Nanobody recognition of a bacterial SET domain

The target is a SET domain-containing protein-lysine N-methyltransferase from an Acidobacteriota bacterium. Its site mixes charged side chains, exposed hydrophobic groups and loop backbone, so a binder must cover nonpolar surface while finding partners for the polar atoms it buries. All structures here are computed, and the effects on binding come from a model's scoring of the interface, not from experiment.

Target sequence: MEKVVVHDSAIHGRGVFAARRIEPGEVIIDGCREVLNDEALEALPPEERIFISVMDGQNILMKPPARFVNHSCNPNARGTDRRDIAIRVIEAGEEVTVDYVAEHVPGLRLQCNCRAPNCRGLLVVPASSQE

Starting nanobody: QVQLVESGGGLAKPGGSLRLSCVATGTITPYSNRGWYRQAPGKDRELVAEILHTGKINYADSVKGRFTISRDDAKNAVYLQMSDLKSEDTAVYYCNIRQLDLAGAGGDPHEYWGQGTRVTVSS

Folding the sequences together gives this model.
């Protein structure tokens, strides 16, 4: 039985949604993250190379469904280098979200559309503007 | 609407140099991979060089050591310094930017292409 389904999201693009009730501590997505060395990275099609994240100095290819997990300032899951794990009850039909800032993604600048009640909006390290 | 404007192409002699520039009009995010492709007459378009949003740089084997790619996020730009030009470098060069939407990692990248700038290397 699939725990999740991917479809259109009110947050952004597509998102990952619980297909059934998920309990705290339950593994939602296991894997879908592949460590790549430089040679493997260069061998990827260009359209796949946009899904590379850097974690602990390693290149990680995010695969479906993990690549579709959206950010929330009030998340219901947390990510690791291998898994997405529920941190509270996630009801069927509820979108699975993680906090990309709390997951320590280096150099990430994030416009947040999570629509959480306490959403901070755009998280930006101040930098030179581009018109 | 994002548009990519290439410049810097033209005629060069073997062993010469050219610098290609590509500047985007509109908003380009830091989560962008920027690169240069080329297409010679009768050949398929091929990757020349790219810089990933992570900072990793990739070059085609045919240009390693001769071409240098760089980017300027403040100017929405990507550059290609071409040195030691050879006749087989003759092609139309295209700027490419692929980026993720900043609203999240939702897997819907946007892709933009320039109209191309011609480079001709002839003795």
């Amino acid at each position: 039985m699939e725990k999740v389904v991917v479809h259109d999201s009110a947050i952004h693009g597509r998102g990952v949604f619980a297909a059934r009730r998920i309990e705290p501590g339950e593994v939602i997505i296991d894997g879908c993250r592949e460590v790549l060395n430089d040679e493997a990275l260069e061998a990827l099609p260009p359209e796949e190379r946009i899904f590379i994240s850097v974690m602990d100095g390693q290149n990680i290819l995010m695969k479906p469904p993990a690549r579709f997990v959206n950010h929330s300032c009030n998340p219901n899951a947390r990510g690791t280098d291998r898994r997405d794990i529920a941190i509270r009850v996630i009801e069927a039909g509820e979108e699975v979200t993680v906090d990309y800032v709390a997951e320590h993604v280096p150099g990430l600048r994030l416009q947040c559309n999570c629509r959480a009640p306490n959403c901070r909006g755009l998280l930006v390290v101040p930098a030179s503007s581009q018109e | 609407q994002v548009q990519l404007v290439e410049s810097g192409g033209g005629l060069a002699k073997p062993g010469g140099s050219l610098r290609l520039s590509c500047v985007a009009t509109g908003t380009i995010t830091p989560y962008s991979n920027r690169g240069w492709y080329r297409q010679a007459p009768g050949k398929d378009r091929e990757l020349v060089a790219e810089i990933l949003h992570t900072g990793k740089i990739n070059y085609a084997d045919s240009v390693k050591g001769r071409f240098t790619i760089s980017r300027d996020d403040a100017k929405n730009a990507v550059y290609l310094q071409m040195s030691d030009l050879k006749s087989e470098d003759t092609a139309v060069y295209y700027c490419n930017i692929r980026q993720l939407d900043l609203a999240g990692a939702g897997g819907d990248p946007h892709e933009y292409w320039g109209q191309g700038t011609r480079v001709t290397v002839s003795s």

Numbering is sequential along each chain, without an antibody scheme. Each variant is built on and compared with the incumbent, the best design so far.

1. H53Y is expected to be a much weaker binder. In CDR2, His53 hydrogen-bonds to the backbone of target Ile50 and Ile52 and rests against Ile50, whereas the tyrosine variant cannot be placed reliably. The longer phenol probably cannot reproduce the imidazole's bonding geometry.

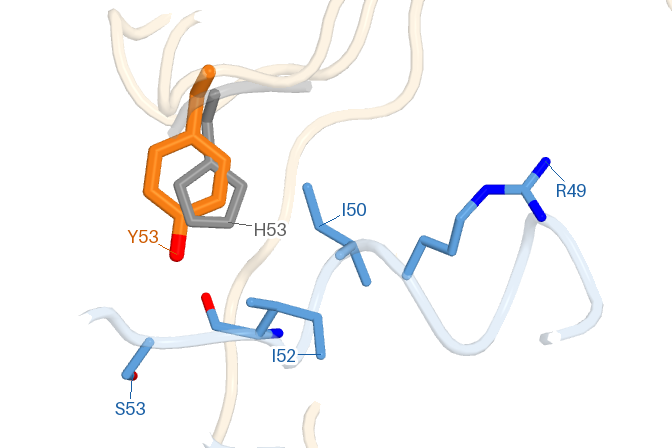
H53Y overlaid on the earlier pose near target Ile50 and Ile52, with the old side chain gray, the new one orange and target residues blue. The close-ups each come from a single predicted structure, whose polar contacts are dashed; the discussion ignores those that don't recur across predictions.

2. R98W is predicted to diminish binding sharply. Arg98 of CDR3 donates a hydrogen bond to the backbone of target Pro46 and lies against Glu47 and Ile50. With tryptophan, no dependable complex emerges. A rigid, neutral indole seems a poor substitute for a flexible cation beside an acidic residue.

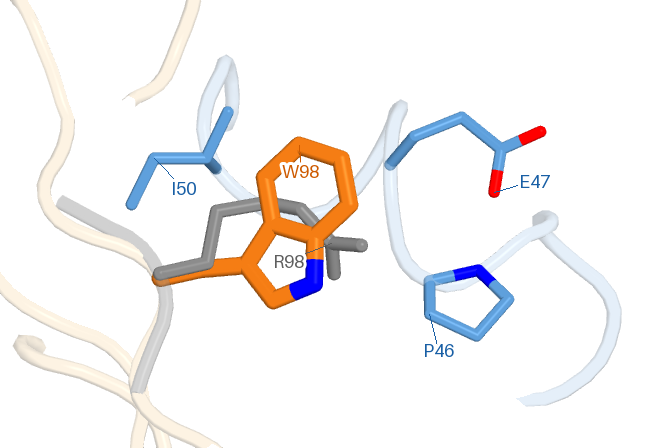
R98W overlaid on the earlier pose, with target Pro46, Glu47 and Ile50.

3. A103H leaves the score essentially unchanged. Ala103 in CDR3 touches target His12, but histidine finds no lasting partner, and binder Lys56 loses its packing with target Asp38. Neither lost contact appears decisive, and the starting design remains the incumbent.

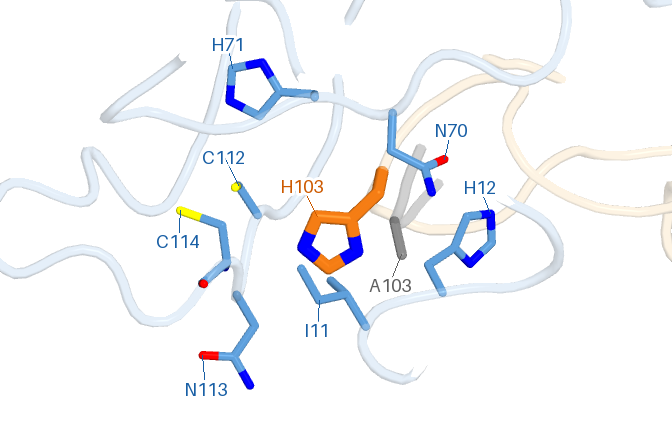
A103H near target Ile11, His12, Asn70 and His71.

4. A103P is expected to enhance affinity. The pose shifts, and where alanine met target His12, proline meets Val105 and Leu108. Binder Tyr31 also gains a hydrogen bond to the backbone of target Gly107. The nonpolar ring suits its aliphatic neighbors and may restrain CDR3 in a useful shape. This variant becomes the incumbent.

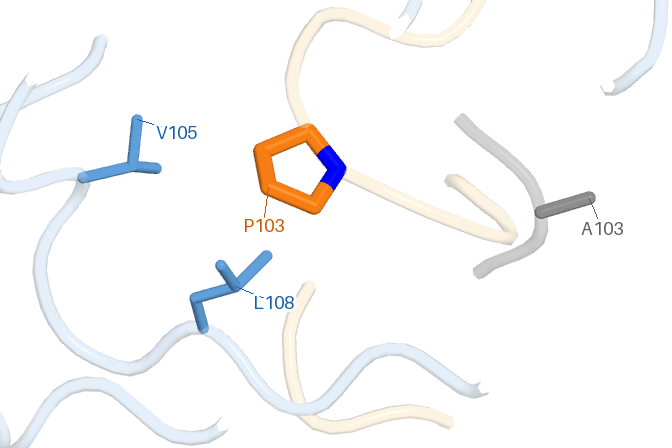
A103P with target Val105 and Leu108, the old binder overlaid on the new pose.

5. K56Q+L100M+P109G is computed to be strongly unfavorable. In CDR2, Lys56 gives up a salt bridge with target Glu42 and packing on Asp38 and Leu41, while glutamine hydrogen-bonds to Asn59. In CDR3, Met100 keeps leucine's contacts with target Ile50 and Phe51, but Gly109 loses those that proline made with the same pair. Lost charge pairing, less hydrophobic cover and a looser loop could all contribute.

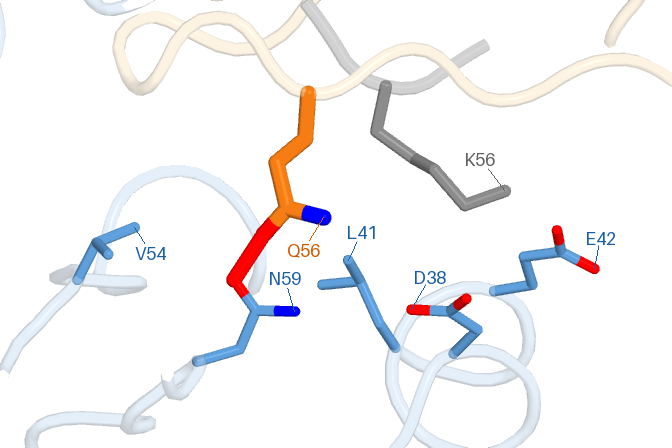
K56Q among target Asp38, Leu41, Glu42 and Asn59.

6. L102Y is predicted to boost binding. Leu102 of CDR3 touches target His12 and Leu110. Tyrosine retains both, reaches Asn70 and Tyr100, and hydrogen-bonds to the backbone of His71, while binder Ala105 gains contact with target Arg67. A broad ring with a polar tip apparently suits this partly polar surface. The change joins A103P in the incumbent.

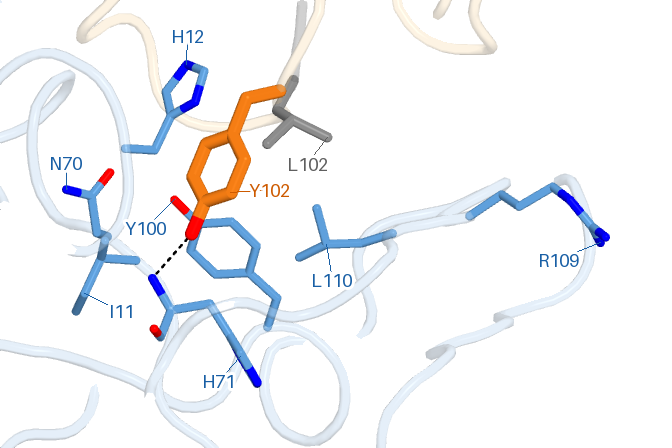
L102Y with target His12, Asn70, His71, Tyr100 and Leu110.

7. S32E+Q99R+Y102A is far inferior by the score. Ser32 in CDR1 and Gln99 in CDR3 only graze target Ile50, whereas binder Tyr102 is extensively engaged. The variant has no reliable binding mode. Removing the ring is a plausible cause, but so is placing two charges near a hydrophobic residue.

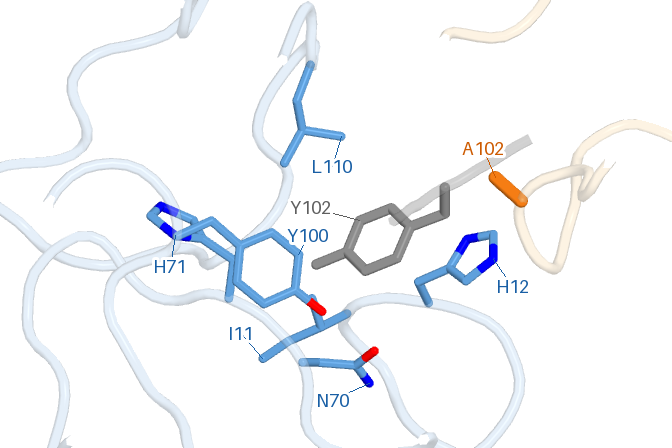
Y102A overlaid on the earlier pose, with target His12, Asn70, His71 and Tyr100.

8. P30V is computed to be neutral. Pro30 in CDR1 merely brushes target Gly107 and Arg109, and valine makes no persistent contact. The position seems peripheral, and the incumbent keeps proline.

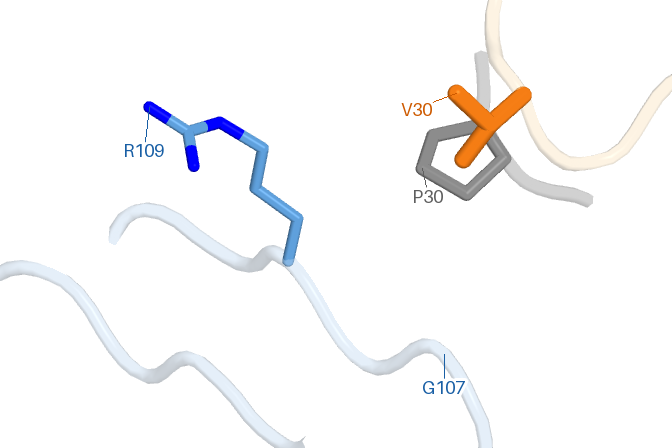
P30V near target Gly107 and Arg109.

9. E50R is expected to reduce affinity greatly. Glu50 of CDR2 forms a salt bridge with target Arg49, so the change puts two positive charges side by side. Binder Asn58 gains a hydrogen bond to Arg49, but Lys56 and Arg98 lose packing on target Asp38 and Ile50, respectively. Turning attraction into repulsion is the likely cause.

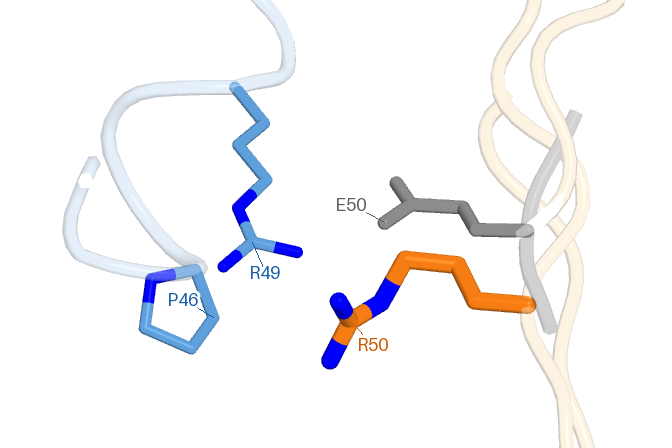
E50R beside target Pro46 and Arg49.

10. Y31L+N58L+H110D is expected to be a stronger binder. In CDR1, Tyr31 surrenders a hydrogen bond, by now to the backbone of target Arg109, and leucine just grazes Ile50. In CDR2, Asn58 touches only target Glu42, while leucine also reaches Leu41 and Arg49. Binder position 110 in CDR3 has no stable contact before or after. Meanwhile, binder Lys56 moves its salt bridge from target Glu42 to Asp38, and framework Asp61 comes close to the like-charged Glu42. Wider packing by Leu58 may explain the gain, though no variant isolates it. All three changes are carried forward.

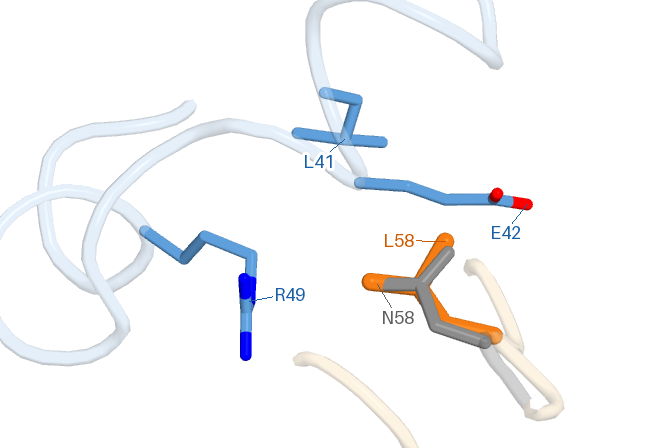
N58L with target Leu41, Glu42 and Arg49.

11. N33I+Y102A+P109A is predicted to diminish binding severely. In CDR1, isoleucine lies against target Arg49 and Ile50 but lacks Asn33's hydrogen bond to the Arg49 backbone. Of tyrosine's partners, Ala102 keeps only target His12. Ala109 loses proline's contact with target Phe51 and scarcely reaches Ile50. Several parts of the interface thin out together, so the cost cannot be assigned to one change.

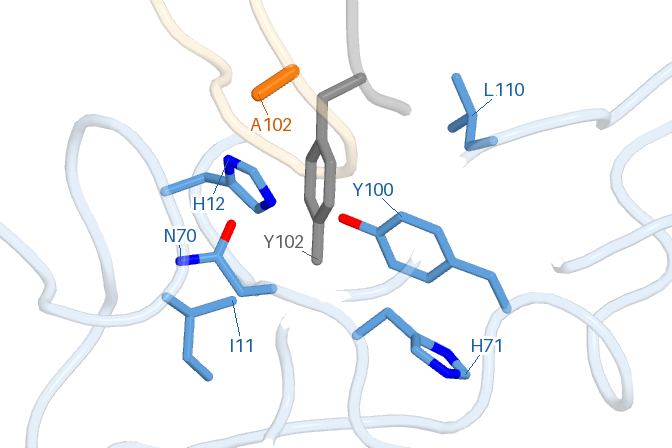
Y102A with target His12, Asn70, His71, Tyr100 and Leu110.

12. L31E is inferior by the score. Like leucine, glutamate skims target Ile50, and it also brushes Pro106 and Gly107 without finding a charge partner. Binder Leu58 and Pro103 lose contact with target Leu41 and Tyr100, respectively. An unpaired carboxylate may be costly here, although such faint contacts offer little explanation.

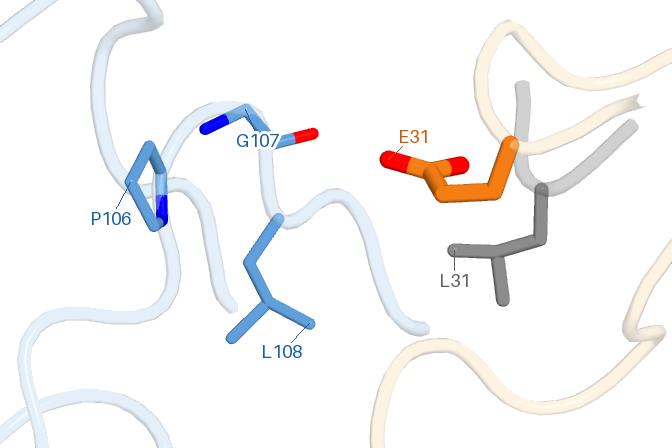
L31E near target Pro106, Gly107 and Leu108.

13. G104Y is computed to be unfavorable. The backbone of Gly104 in CDR3 hydrogen-bonds to target Tyr100. The new tyrosine packs against that residue instead, and the backbone bond passes to binder Pro103. Binder Ala105 and Thr54 lose contact with target Phe51 and Ser53, respectively, suggesting that the added bulk disturbs the surrounding fit.

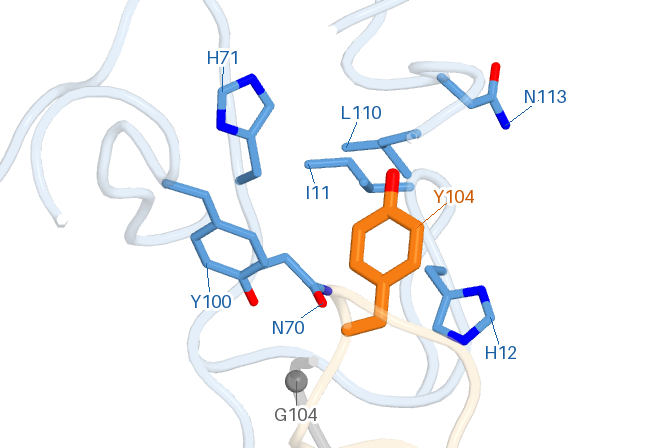
G104Y near target His12, Asn70, Tyr100 and Leu110.

14. N33D makes no appreciable difference to predicted binding. Aspartate preserves the packing on target Ile50, while the hydrogen bond moves from the backbone of Arg49 to that of Ile50. Binder His53 trades its own bond to Ile50 for packing, and Thr54 loses touch with target Ile52 and Ser53. Either small polar residue seems acceptable, and Asn33 stays.

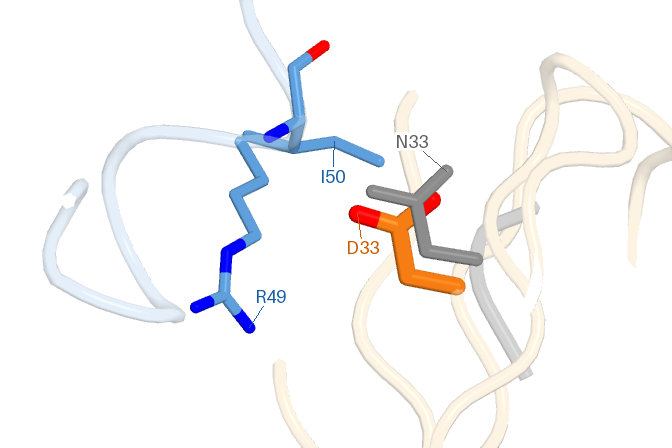
N33D beside target Arg49 and Ile50.

15. G106Y is expected to reduce affinity. Gly106 of CDR3 makes backbone hydrogen bonds with target Arg14. With tyrosine the pose shifts, and the ring settles against target Met62, Val69, Val98 and Tyr100. Binder Gly107 and Asp108 gain contacts, but Tyr102 parts from target Asn70 and Leu58 from Leu41. The new hydrophobic packing apparently does not repay the loss of the close backbone fit.

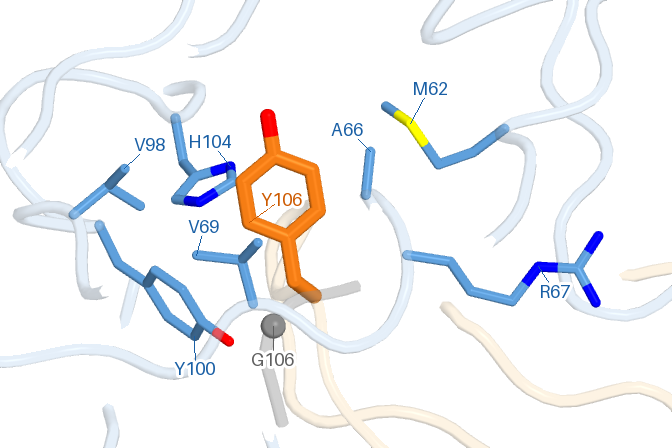
G106Y with target Met62, Val69, Val98 and Tyr100, the old binder overlaid on the new pose.

16. T54V scores about level with the incumbent. Threonine and valine are similar in shape, and at this CDR2 position both rest on target Ile52, Ser53 and Val54. The hydroxyl therefore appears dispensable, but removing it brings no clear gain, and Thr54 is retained.

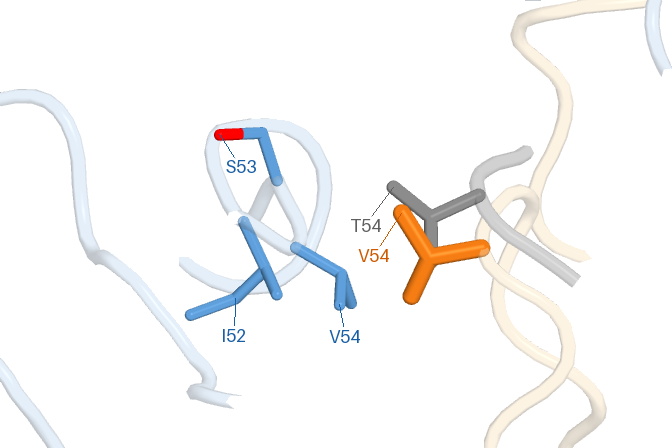
T54V against target Ile52, Ser53 and Val54.

The best design overall is variant 10, which carries Y31L+N58L+L102Y+A103P+H110D. It is expected to be a much stronger binder than the starting nanobody, although its modelled interface is only moderately certain.

Final nanobody: QVQLVESGGGLAKPGGSLRLSCVATGTITPLSNRGWYRQAPGKDRELVAEILHTGKILYADSVKGRFTISRDDAKNAVYLQMSDLKSEDTAVYYCNIRQLDYPGAGGDPDEYWGQGTRVTVSS

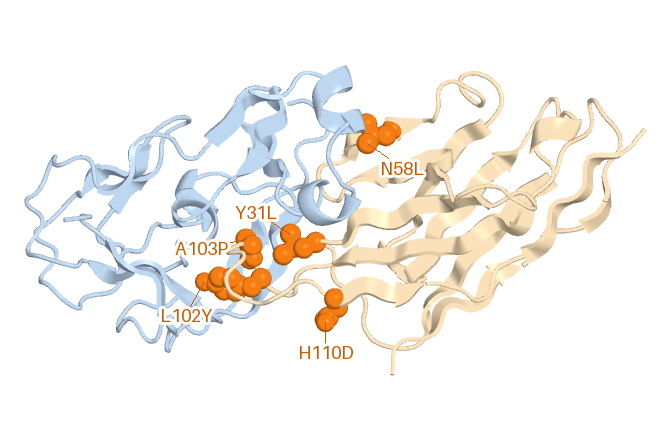
The final complex, with the target pale blue, the binder pale orange and side chains that differ from the start as orange spheres.

The predictions favor a binder that engages two regions of this target. Around target Arg49 and Ile50, they favor an acid at binder position 50, histidine at 53 for backbone hydrogen bonds, and arginine at 98 beside target Glu47. Binder position 33 accepts asparagine or aspartate, and 54 accepts threonine or valine. Lys56 and Leu58 cover the target's Asp38–Glu42 helix, while Leu100 and Pro109 supply nonpolar contact near Ile50, though these residues were changed only in combinations.

In the second region, the predictions favor tyrosine at binder position 102, reaching target His12, Asn70, His71 and Tyr100, and proline at 103 against target Val105 and Leu108. Glycines at binder positions 104 and 106 let the backbone bond to target Tyr100 and Arg14. The changes to avoid are a positive charge facing target Arg49, glutamate at binder position 31, and large aromatic replacements at 53, 98, 104 or 106.